The target is a TonB C-terminal domain-containing protein from Brumimicrobium, and the sequence used may be just one domain of it. The site on it combined a helical stretch, the loop that follows, and a strand running into the C-terminal tail.

Target sequence: MLILPFFLFSQVEDTTIVLYPDIEAKFPGGPTEMKRFIIDNLEYPKIEFETIPDGRIFIEFIVNLDGSIEQVKTREEGVKELDNAYIEVIKNMPNWIPAEVNGVKVRSRGILPFRICFQ

The binder was a 123-residue nanobody, which started as: EVQLVESGGGLVQAGGSLRLSCAASGFTFAFSSMGWYRQAPGKQRVVVASILPKGYLLYSNSVKGRFTISRDNAKNTVYLQMNSLKPEDTAVYYCAKRALIDLPGDPDEQDYWGQGTQVTVSS

This is the structural model for those sequences.
């Protein structure tokens, strides 16, 4: 009976998120290319927040085995329109290079800390 | 290695003009958010104007219509043209490079501040 190996393979590929991979997921081309993508694709909302406090917006997401991004959300609710702008940038990213454990691709969580740099 | 060097401050009569310059080096200028901030005696440092890599501009309400921020990516320089100056504009003005994303250990993704230049507006 081969149900258990197939079930374990399906569980690892479909649902399990590895917290501490050996090799973390990476944006293709590294941090410099990720920064370029963010700069080119971030559209600031038309909202009048002249005195937005200094701070960070943490965006959490899942990197799948094929490098696709899903479950993009803010860690904490902030200004809705600003949060949504950062969420959309992450959702539109190219496939990442997935994380690995002992040479095997795994699902992992990514976190990007954006700076609120107006104040 | 990051350097921000302000110039153009000084003493000016109310109604006059000054142009501040900030020469930048040691980071990728075109990818950076740049801004002018000011700190009056006994007060917190506050934003005057910001300019993002794609040209998005922010001005404080107190300076809108009087001040203009601009950048020259070829010269790695950010400017603040200050017109119709008022005594309330008296402050130390700081050039700043602000990070867009917090990548620890990356010099391009840290905040840097200039030493400041004094602007004094007399009546």
């Amino acid at each position: 009976m081969l149900i258990l190996p197939f079930f374990l393979f399906s569980q690892v590929e479909d649902t399990t998120i590895v917290l501490y991979p050996d090799i973390e997921a990476k944006f293709p081309g590294g941090p410099t290319e990720m920064k370029r993508f963010i700069i080119d694709n971030l559209e600031y909302p038309k909202i009048e927040f002249e005195t937005i406090p200094d701070g960070r917006i943490f965006i959490e997401f899942i990197v799948n085995l094929d490098g696709s991004i899903e479950q993009v959300k803010t860690r904490e609710e902030g200004v809705k329109e600003l949060d949504n702008a950062y969420i959309e940038v992450i959702k539109n990213m190219p496939n990442w290079i997935p994380a690995e454990v002992n040479g095997v691709k795994v699902r992992s969580r990514g976190i990007l800390p954006f700076r609120i740099c107006f104040q | 290695e990051v350097q921000l060097v302000e110039s153009g401050g000084g003493l000016v009569q109310a109604g006059g003009s000054l142009r501040l310059s900030c020469a930048a080096s040691g980071f990728t200028f075109a990818f950076s958010s740049m801004g002018w901030y000011r700190q009056a005696p006994g007060k917190q440092r506050v934003v005057v104007a910001s300019i993002l890599p794609k040209g998005y501009l922010l001005y404080s309400n107190s300076v809108k219509g009087r001040f203009t921020i601009s950048r020259d990516n070829a010269k790695n320089t950010v400017y603040l043209q200050m017109n119709s100056l008022k005594p309330e504009d008296t402050a130390v003005y700081y050039c700043a490079k602000r990070a867009l994303i917090d990548l620890p250990g990356d010099p391009d993704e840290q905040d840097y501040w200039g030493q400041g230049t004094q602007v004094t507006v007399s009546s």

Residues are numbered sequentially along each chain, not by an antibody scheme. All structures and outcomes here came from computed models of the complex, and none was measured.

At the outset, the binder's CDR1 lay against the helix at target Arg36 and Ile39, CDR2 reached target Tyr44 and Phe118, and CDR3 ran along the target strand from Leu112 to Arg115. Each trial changed the working design, meaning the best variant up to that point, and was compared with it.

Trial 1 combined Ser33→Ile in CDR1 with Lys54→Arg in CDR2 and gave a better predicted binder. Ser33 had rested on target Cys117, whereas Ile33 found no steady partner. Lys54 had only grazed target Ile39 and Asp40, but arginine packed against both, hydrogen-bonded to the target's Leu42 backbone and formed a salt bridge with its Glu43. The broad, donor-rich guanidinium group is a plausible explanation, although the swaps were not tested separately. Both entered the working design.

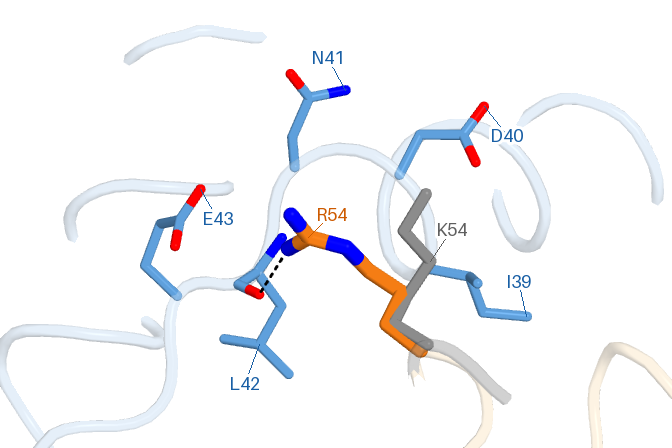
Lys54→Arg, with the old side chain in gray, the new one in orange and target residues Ile39 to Glu43 in blue. The close-ups each come from a single predicted structure, whose polar contacts are dashed; the discussion ignores those that don't recur across predictions.

Trial 2, Ala30→Val in CDR1 with Arg98→Ile in CDR3, was predicted to be neutral. Either residue at position 30 just brushed target Ile39. Ile98 gave up arginine's salt bridge to target Asp54 and hydrogen bond to the Gln119 backbone, and lay against target Arg115, Cys117 and Phe118. It also removed a positive charge from beside that Arg115, so gains and losses may have cancelled. Neither swap was kept.

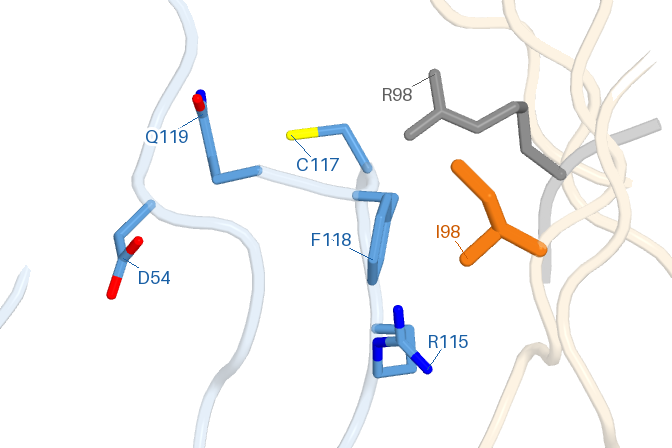
Arg98→Ile among target Asp54, Arg115, Cys117, Phe118 and Gln119.

Trial 3 paired Leu58→Trp in CDR2 with Leu100→Val in CDR3 and underperformed in silico. Tryptophan covered target Phe49 and Phe118 as leucine had, and valine retained the main-chain hydrogen bond to target Arg115. Elsewhere some contacts appeared and others vanished, including that of binder Arg54 with target Ile39. The contacts offered no clear cause, and the pair was dropped.

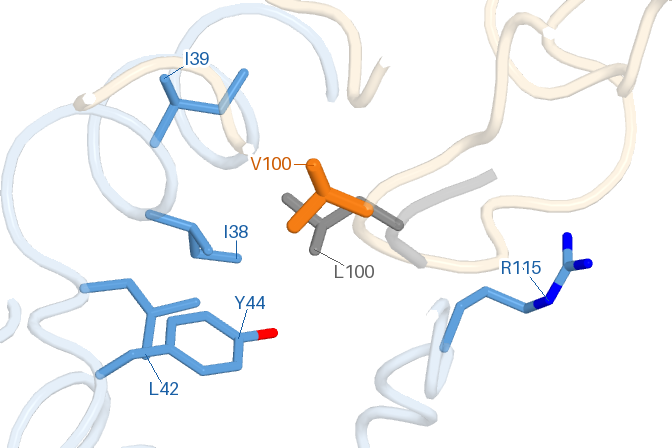
Leu100→Val with target Ile38, Ile39, Leu42, Tyr44 and Arg115.

In trial 4, Ala30→Glu in CDR1 was predicted to be tolerated, with no advantage. Alanine had hardly reached target Ile39, while glutamate formed a salt bridge with target Arg36. Exposed ion pairs often do little more than repay the cost of displacing water, which may have applied here. Ala30 stayed.

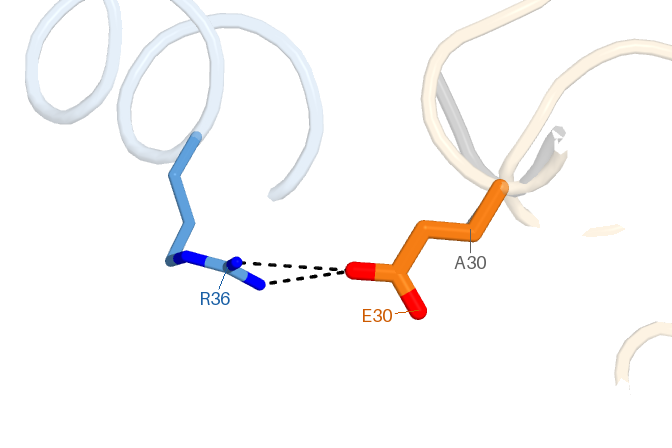
Ala30→Glu beside target Arg36.

Trial 5 made two CDR3 swaps, Ala99→Val and Asp111→Tyr, and the result was expected to be a weaker binder. Alanine had sat against target Arg115, which valine scarcely touched. Tyr111 reached target Cys117 but lost aspartate's salt bridge with Arg115, and binder Arg98 also lost its pairing with target Asp54. Poorer charge complementarity or crowding by the branched valine could have been responsible. Both were discarded.

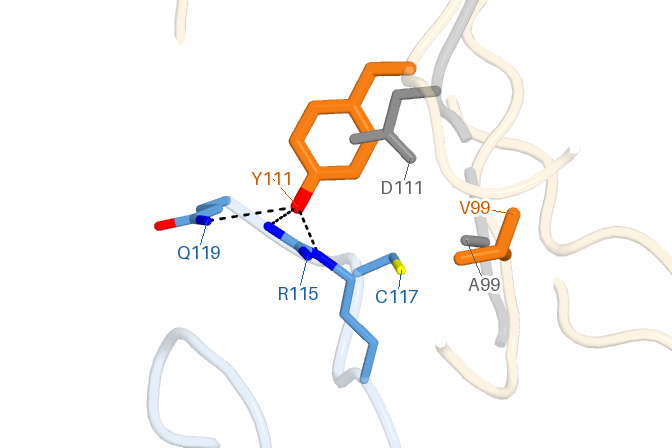
Asp111→Tyr and Ala99→Val near target Arg115, Cys117 and Gln119.

Trial 6, Leu58→Lys in CDR2 plus Ala99→Asp in CDR3, was predicted to be deleterious. Lysine still lay on target Phe49 and Phe118, but brought a charge to that hydrophobic patch. Asp99 left target Arg115 for a salt bridge with target Lys35, while binder Glu109 lost its own bridge to that lysine. The design may have paid for new interfacial charges while merely exchanging one ion pair for another. It was set aside.

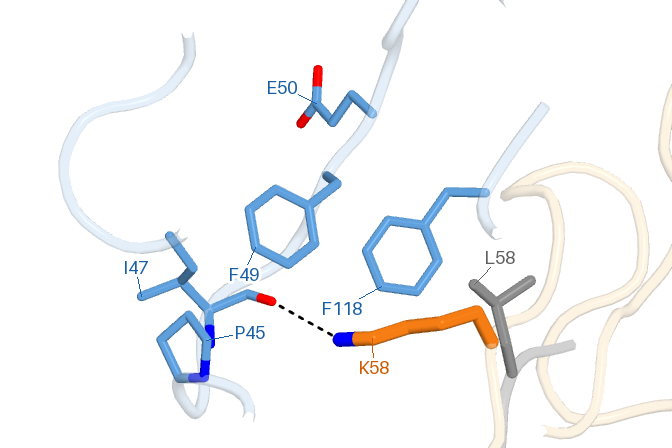
Leu58→Lys with target Pro45, Ile47, Phe49, Glu50 and Phe118.

Trial 7 introduced Arg54→His in CDR2 and Asp106→Glu in CDR3, giving a poorer predicted binder. Histidine hydrogen-bonded to the target's Ile39 backbone but lacked arginine's links to its Leu42 backbone and Glu43. Glu106 leaned on target Pro31, where aspartate had paired with target Lys35. Either loss of polar contact could have mattered, and neither swap went forward.

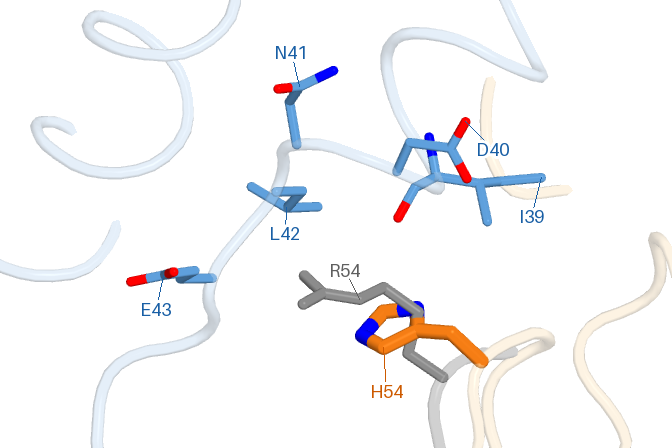
Arg54→His alongside the target segment from Ile39 to Glu43.

In trial 8, the CDR2 swaps Leu52→His and Tyr56→Trp were together predicted to be damaging. Leucine had packed against target Tyr44, whereas histidine only skimmed target Leu42. Tryptophan spread across target Leu42, Glu43 and Tyr44 without tyrosine's hydrogen bond to Glu43. One reading is that the wider ring could not make up for lost hydrophobic packing at binder position 52. The working design was unchanged.

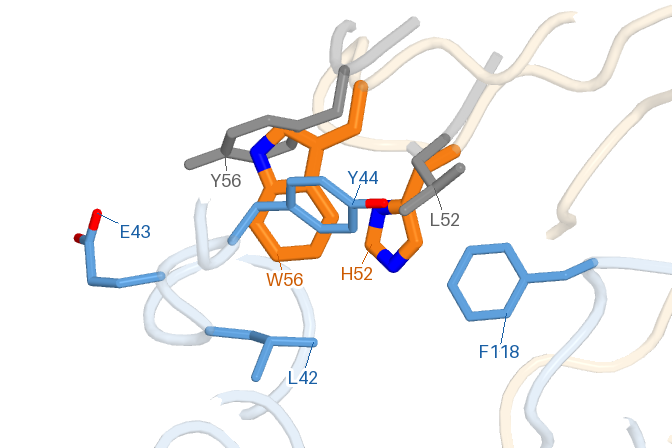
Tyr56→Trp and Leu52→His with target Leu42, Glu43, Tyr44 and Phe118.

Trial 9 tested Glu109→Gln in CDR3, which performed about the same in silico. The salt bridge to target Lys35 gave way to a backbone hydrogen bond with target Arg115, and several other polar contacts rearranged. The charge at binder position 109 therefore seemed dispensable, perhaps because CDR3 had other acidic residues near that lysine. The swap was not retained.

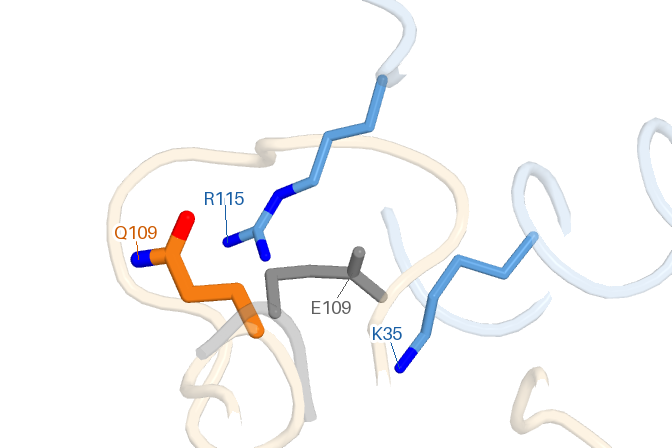
Glu109→Gln with target Lys35 and Arg115.

Trial 10 joined Leu52→Phe in CDR2 to Glu109→Ser in CDR3 and outperformed the working design in silico. Leucine had touched target Tyr44, and phenylalanine spanned both Tyr44 and Phe118. Serine traded target Lys35 for a backbone hydrogen bond with Arg115. Nearby, binder Ile101 gained packing against target Lys35 and Leu112, and binder Asp102 gained a salt bridge to target Arg115. Since glutamine had made a similar trade to no effect, aromatic packing by Phe52 is the likelier cause, though unproven. Both swaps were carried forward.

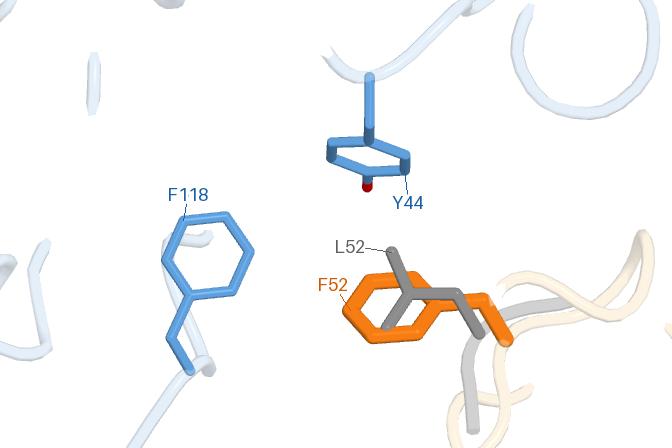
Leu52→Phe next to target Tyr44 and Phe118.

Trial 11, Phe52→Leu in CDR2 with Leu100→Arg in CDR3, produced a far poorer predicted binder. Leu52 still reached target Tyr44 and Phe118 in this model. Arg100 kept the main-chain bond to target Arg115 and added contact with target Ile39 and a hydrogen bond to Tyr44, so the contacts alone did not explain the drop. Burying a charge in largely hydrophobic surroundings may have been costly, on top of removing the ring at position 52. Both swaps were rejected.

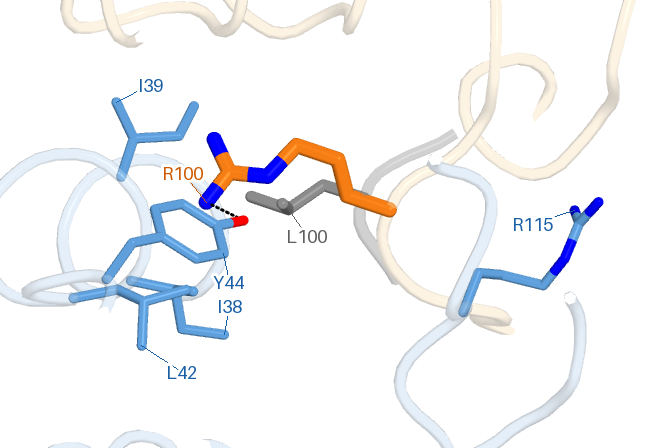
Leu100→Arg amid target Ile38, Ile39, Leu42, Tyr44 and Arg115.

Trial 12 placed Ala99→Ser and Asp102→Asn in CDR3, and the variant was expected to bind more weakly. Serine made only glancing contact with target Arg115, against which alanine had packed. Asparagine preserved the main-chain bond to target Pro113 but lost the salt bridges to target Arg56 and Arg115. As the amide is almost the same shape as aspartate, the missing charge is a reasonable suspect. Neither swap was adopted.

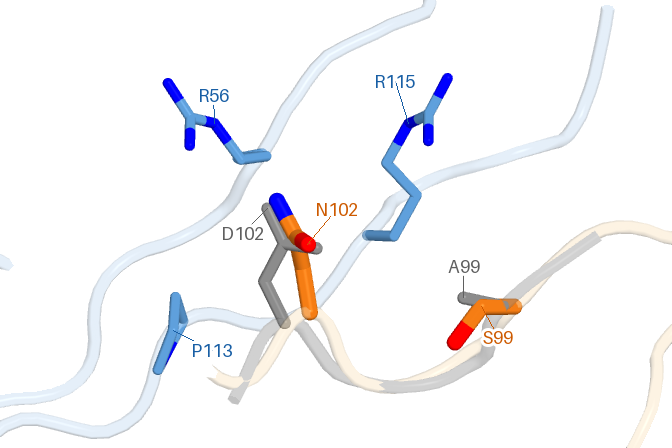
Asp102→Asn and Ala99→Ser with target Arg56, Pro113 and Arg115.

In trial 13, Arg54→Leu and Tyr56→Ile, both in CDR2, were predicted to be strongly deleterious as a pair. Arginine had been hydrogen-bonding to the target backbone at Ile39, Asp40 and Leu42 and pairing with Glu43. Leucine, whose side chain can do neither, retained only packing against target Ile39. Ile56 stayed on target Tyr44, while binder Phe52 lost target Phe118. Leaving the target's backbone carbonyls without a donor probably contributed, and the working design stood.

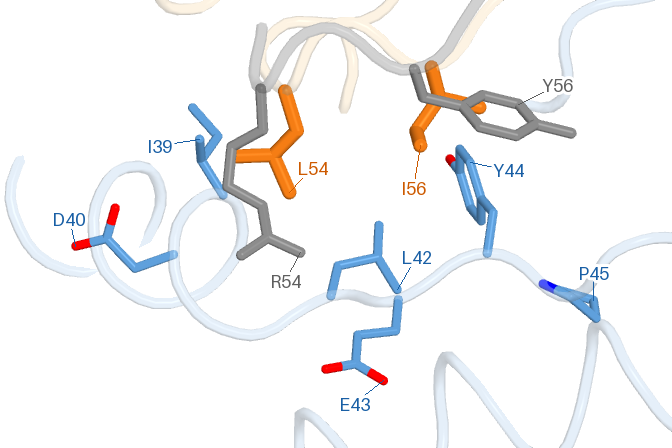
Arg54→Leu and Tyr56→Ile facing target Ile39, Asp40 and Leu42 to Pro45.

Trial 14 combined Leu57→Ala in CDR2 with Arg98→Gln in CDR3 and was predicted to be neutral. Position 57 had no lasting target contact before or after. Glutamine lost the salt bridge to target Asp54, but settled against the target's Arg115, Cys117 and Phe118 and hydrogen-bonded to the backbone of Phe118 instead of Gln119. As with isoleucine, new packing and less repulsion may have offset the loss. The swaps were left out.

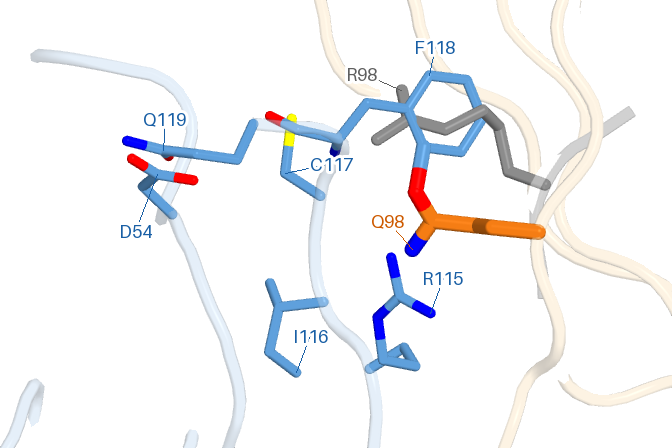
Arg98→Gln with target Asp54 and Arg115 to Gln119.

Trial 15, Phe31→His in CDR1, gave a comparable predicted binder. Phenylalanine had touched Thr32, Lys35, Arg36 and Ile39 along the target helix, and histidine kept only Ile39. This suggested that the ring's other contacts added little. Phe31 remained.

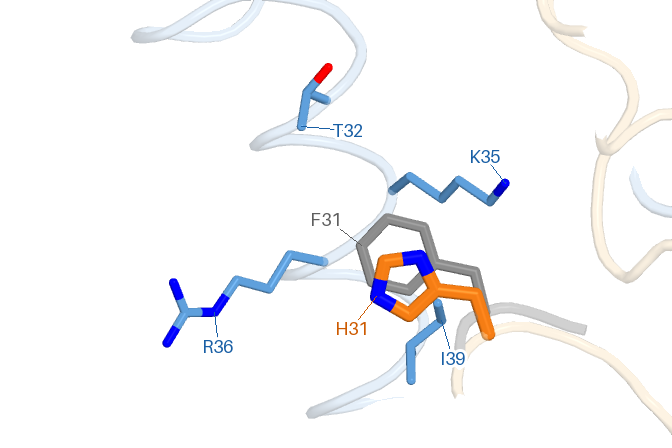
Phe31→His against target Thr32, Lys35, Arg36 and Ile39.

Trial 16, Arg54→Asn in CDR2, was predicted to be beneficial. Asparagine kept the packing against target Ile39 and the hydrogen bond to the Leu42 backbone, while giving up the other backbone bonds and the salt bridge to target Glu43. Binder Ile33 also came to rest on target Cys117. The contacts did not fully explain the gain, but a short amide may make the useful bond with less flexibility to lose. Lysine, histidine and leucine had all lacked that bond to target Leu42. Asn54 joined the working design.

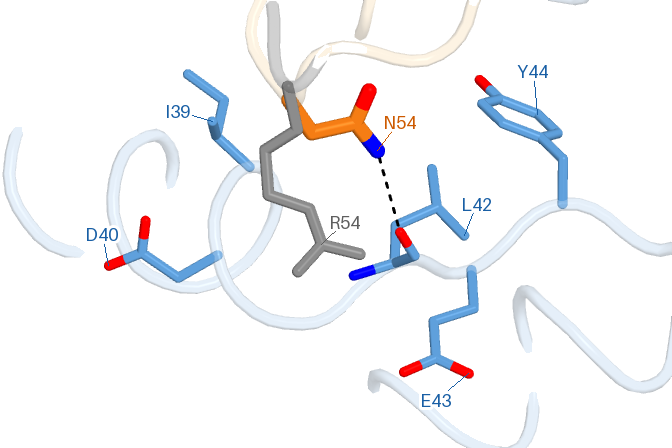
Arg54→Asn with target Ile39, Asp40, Leu42, Glu43 and Tyr44.

Trial 17 paired Tyr59→Phe in CDR2 with Asp102→Glu in CDR3 and underperformed in silico. Tyrosine's faint contact with target Phe49 and Glu50 disappeared, while glutamate reproduced aspartate's interactions with target Arg56, Pro113 and Arg115. Among other shifts, backbone hydrogen bonds were lost between binder Tyr37 and target Gln119 and between binder Asn61 and target Glu50. A small change in how the nanobody sat is possible, but the cause was unclear. Neither swap was kept.

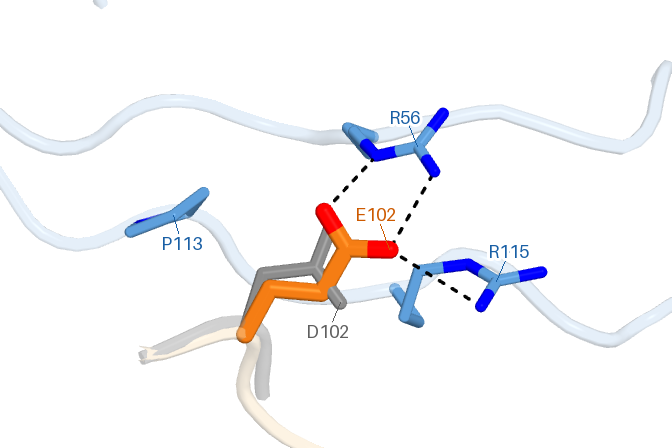
Asp102→Glu beside target Arg56, Pro113 and Arg115.

In trial 18, the CDR3 swaps Ile101→Trp and Asp108→Arg were predicted to be tolerated, without a gain. Isoleucine had packed against Leu112 and Phe114 of the target strand, whereas tryptophan lay on Lys35, Ile38 and Ile39 of the target helix. Arg108 lost aspartate's salt bridge to target Lys35 and found no steady partner. The new packing may have balanced those losses, and the working design stayed as it was.

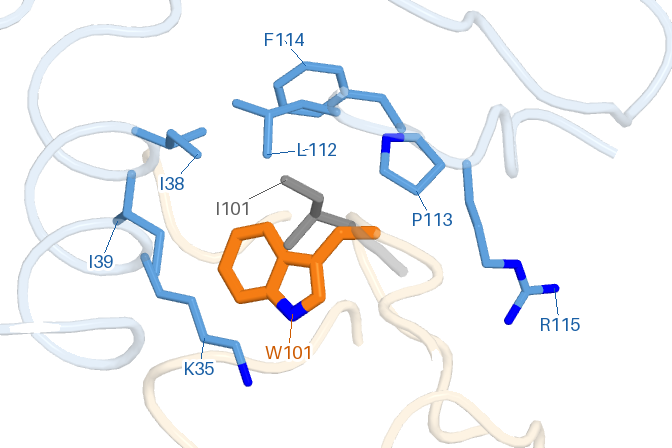
Ile101→Trp with target Lys35, Ile38, Ile39 and Leu112 to Arg115.

The best design overall was the one from trial 16, a far better predicted binder than the start, with a confidently modelled interface. It differed from the start by Ser33→Ile, Leu52→Phe, Lys54→Asn and Glu109→Ser.

Final sequence: EVQLVESGGGLVQAGGSLRLSCAASGFTFAFSIMGWYRQAPGKQRVVVASIFPNGYLLYSNSVKGRFTISRDNAKNTVYLQMNSLKPEDTAVYYCAKRALIDLPGDPDSQDYWGQGTQVTVSS

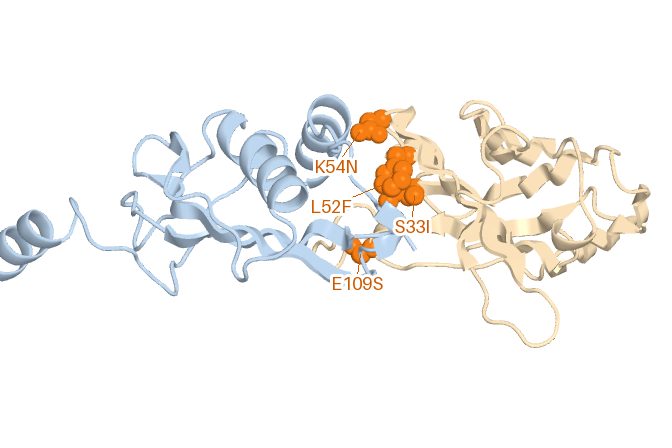
The whole final complex, with the target in pale blue, the binder in pale orange and the side chains that differ from the start as orange spheres.

Against this target, the predictions favored a CDR2 that covered the target's Tyr44, Phe49 and Phe118 with aromatic or aliphatic side chains, here Phe52, Tyr56 and Leu58. At binder position 54 they favored a hydrogen-bond donor able to reach the target's Leu42 backbone, and asparagine over arginine was the only gain traced to a single swap. In CDR3, the preferred arrangement had main-chain bonds from Leu100 and Asp102 to the target strand, a small Ala99, a hydrophobic residue at 101, and aspartates at 102 and 111 to meet the target's Arg56 and Arg115. Binder positions 30, 31, 57, 98, 108 and 109 appeared more forgiving.

The models argued against positive charge at binder positions 58 and 100, histidine at 52, a purely hydrophobic residue at 54, anything tried in place of Ala99, and replacing Asp102 or Asp111. Those warnings all came from paired swaps, so the blame for each remains uncertain. An extra salt bridge or a larger side chain was not in itself enough to improve predicted binding.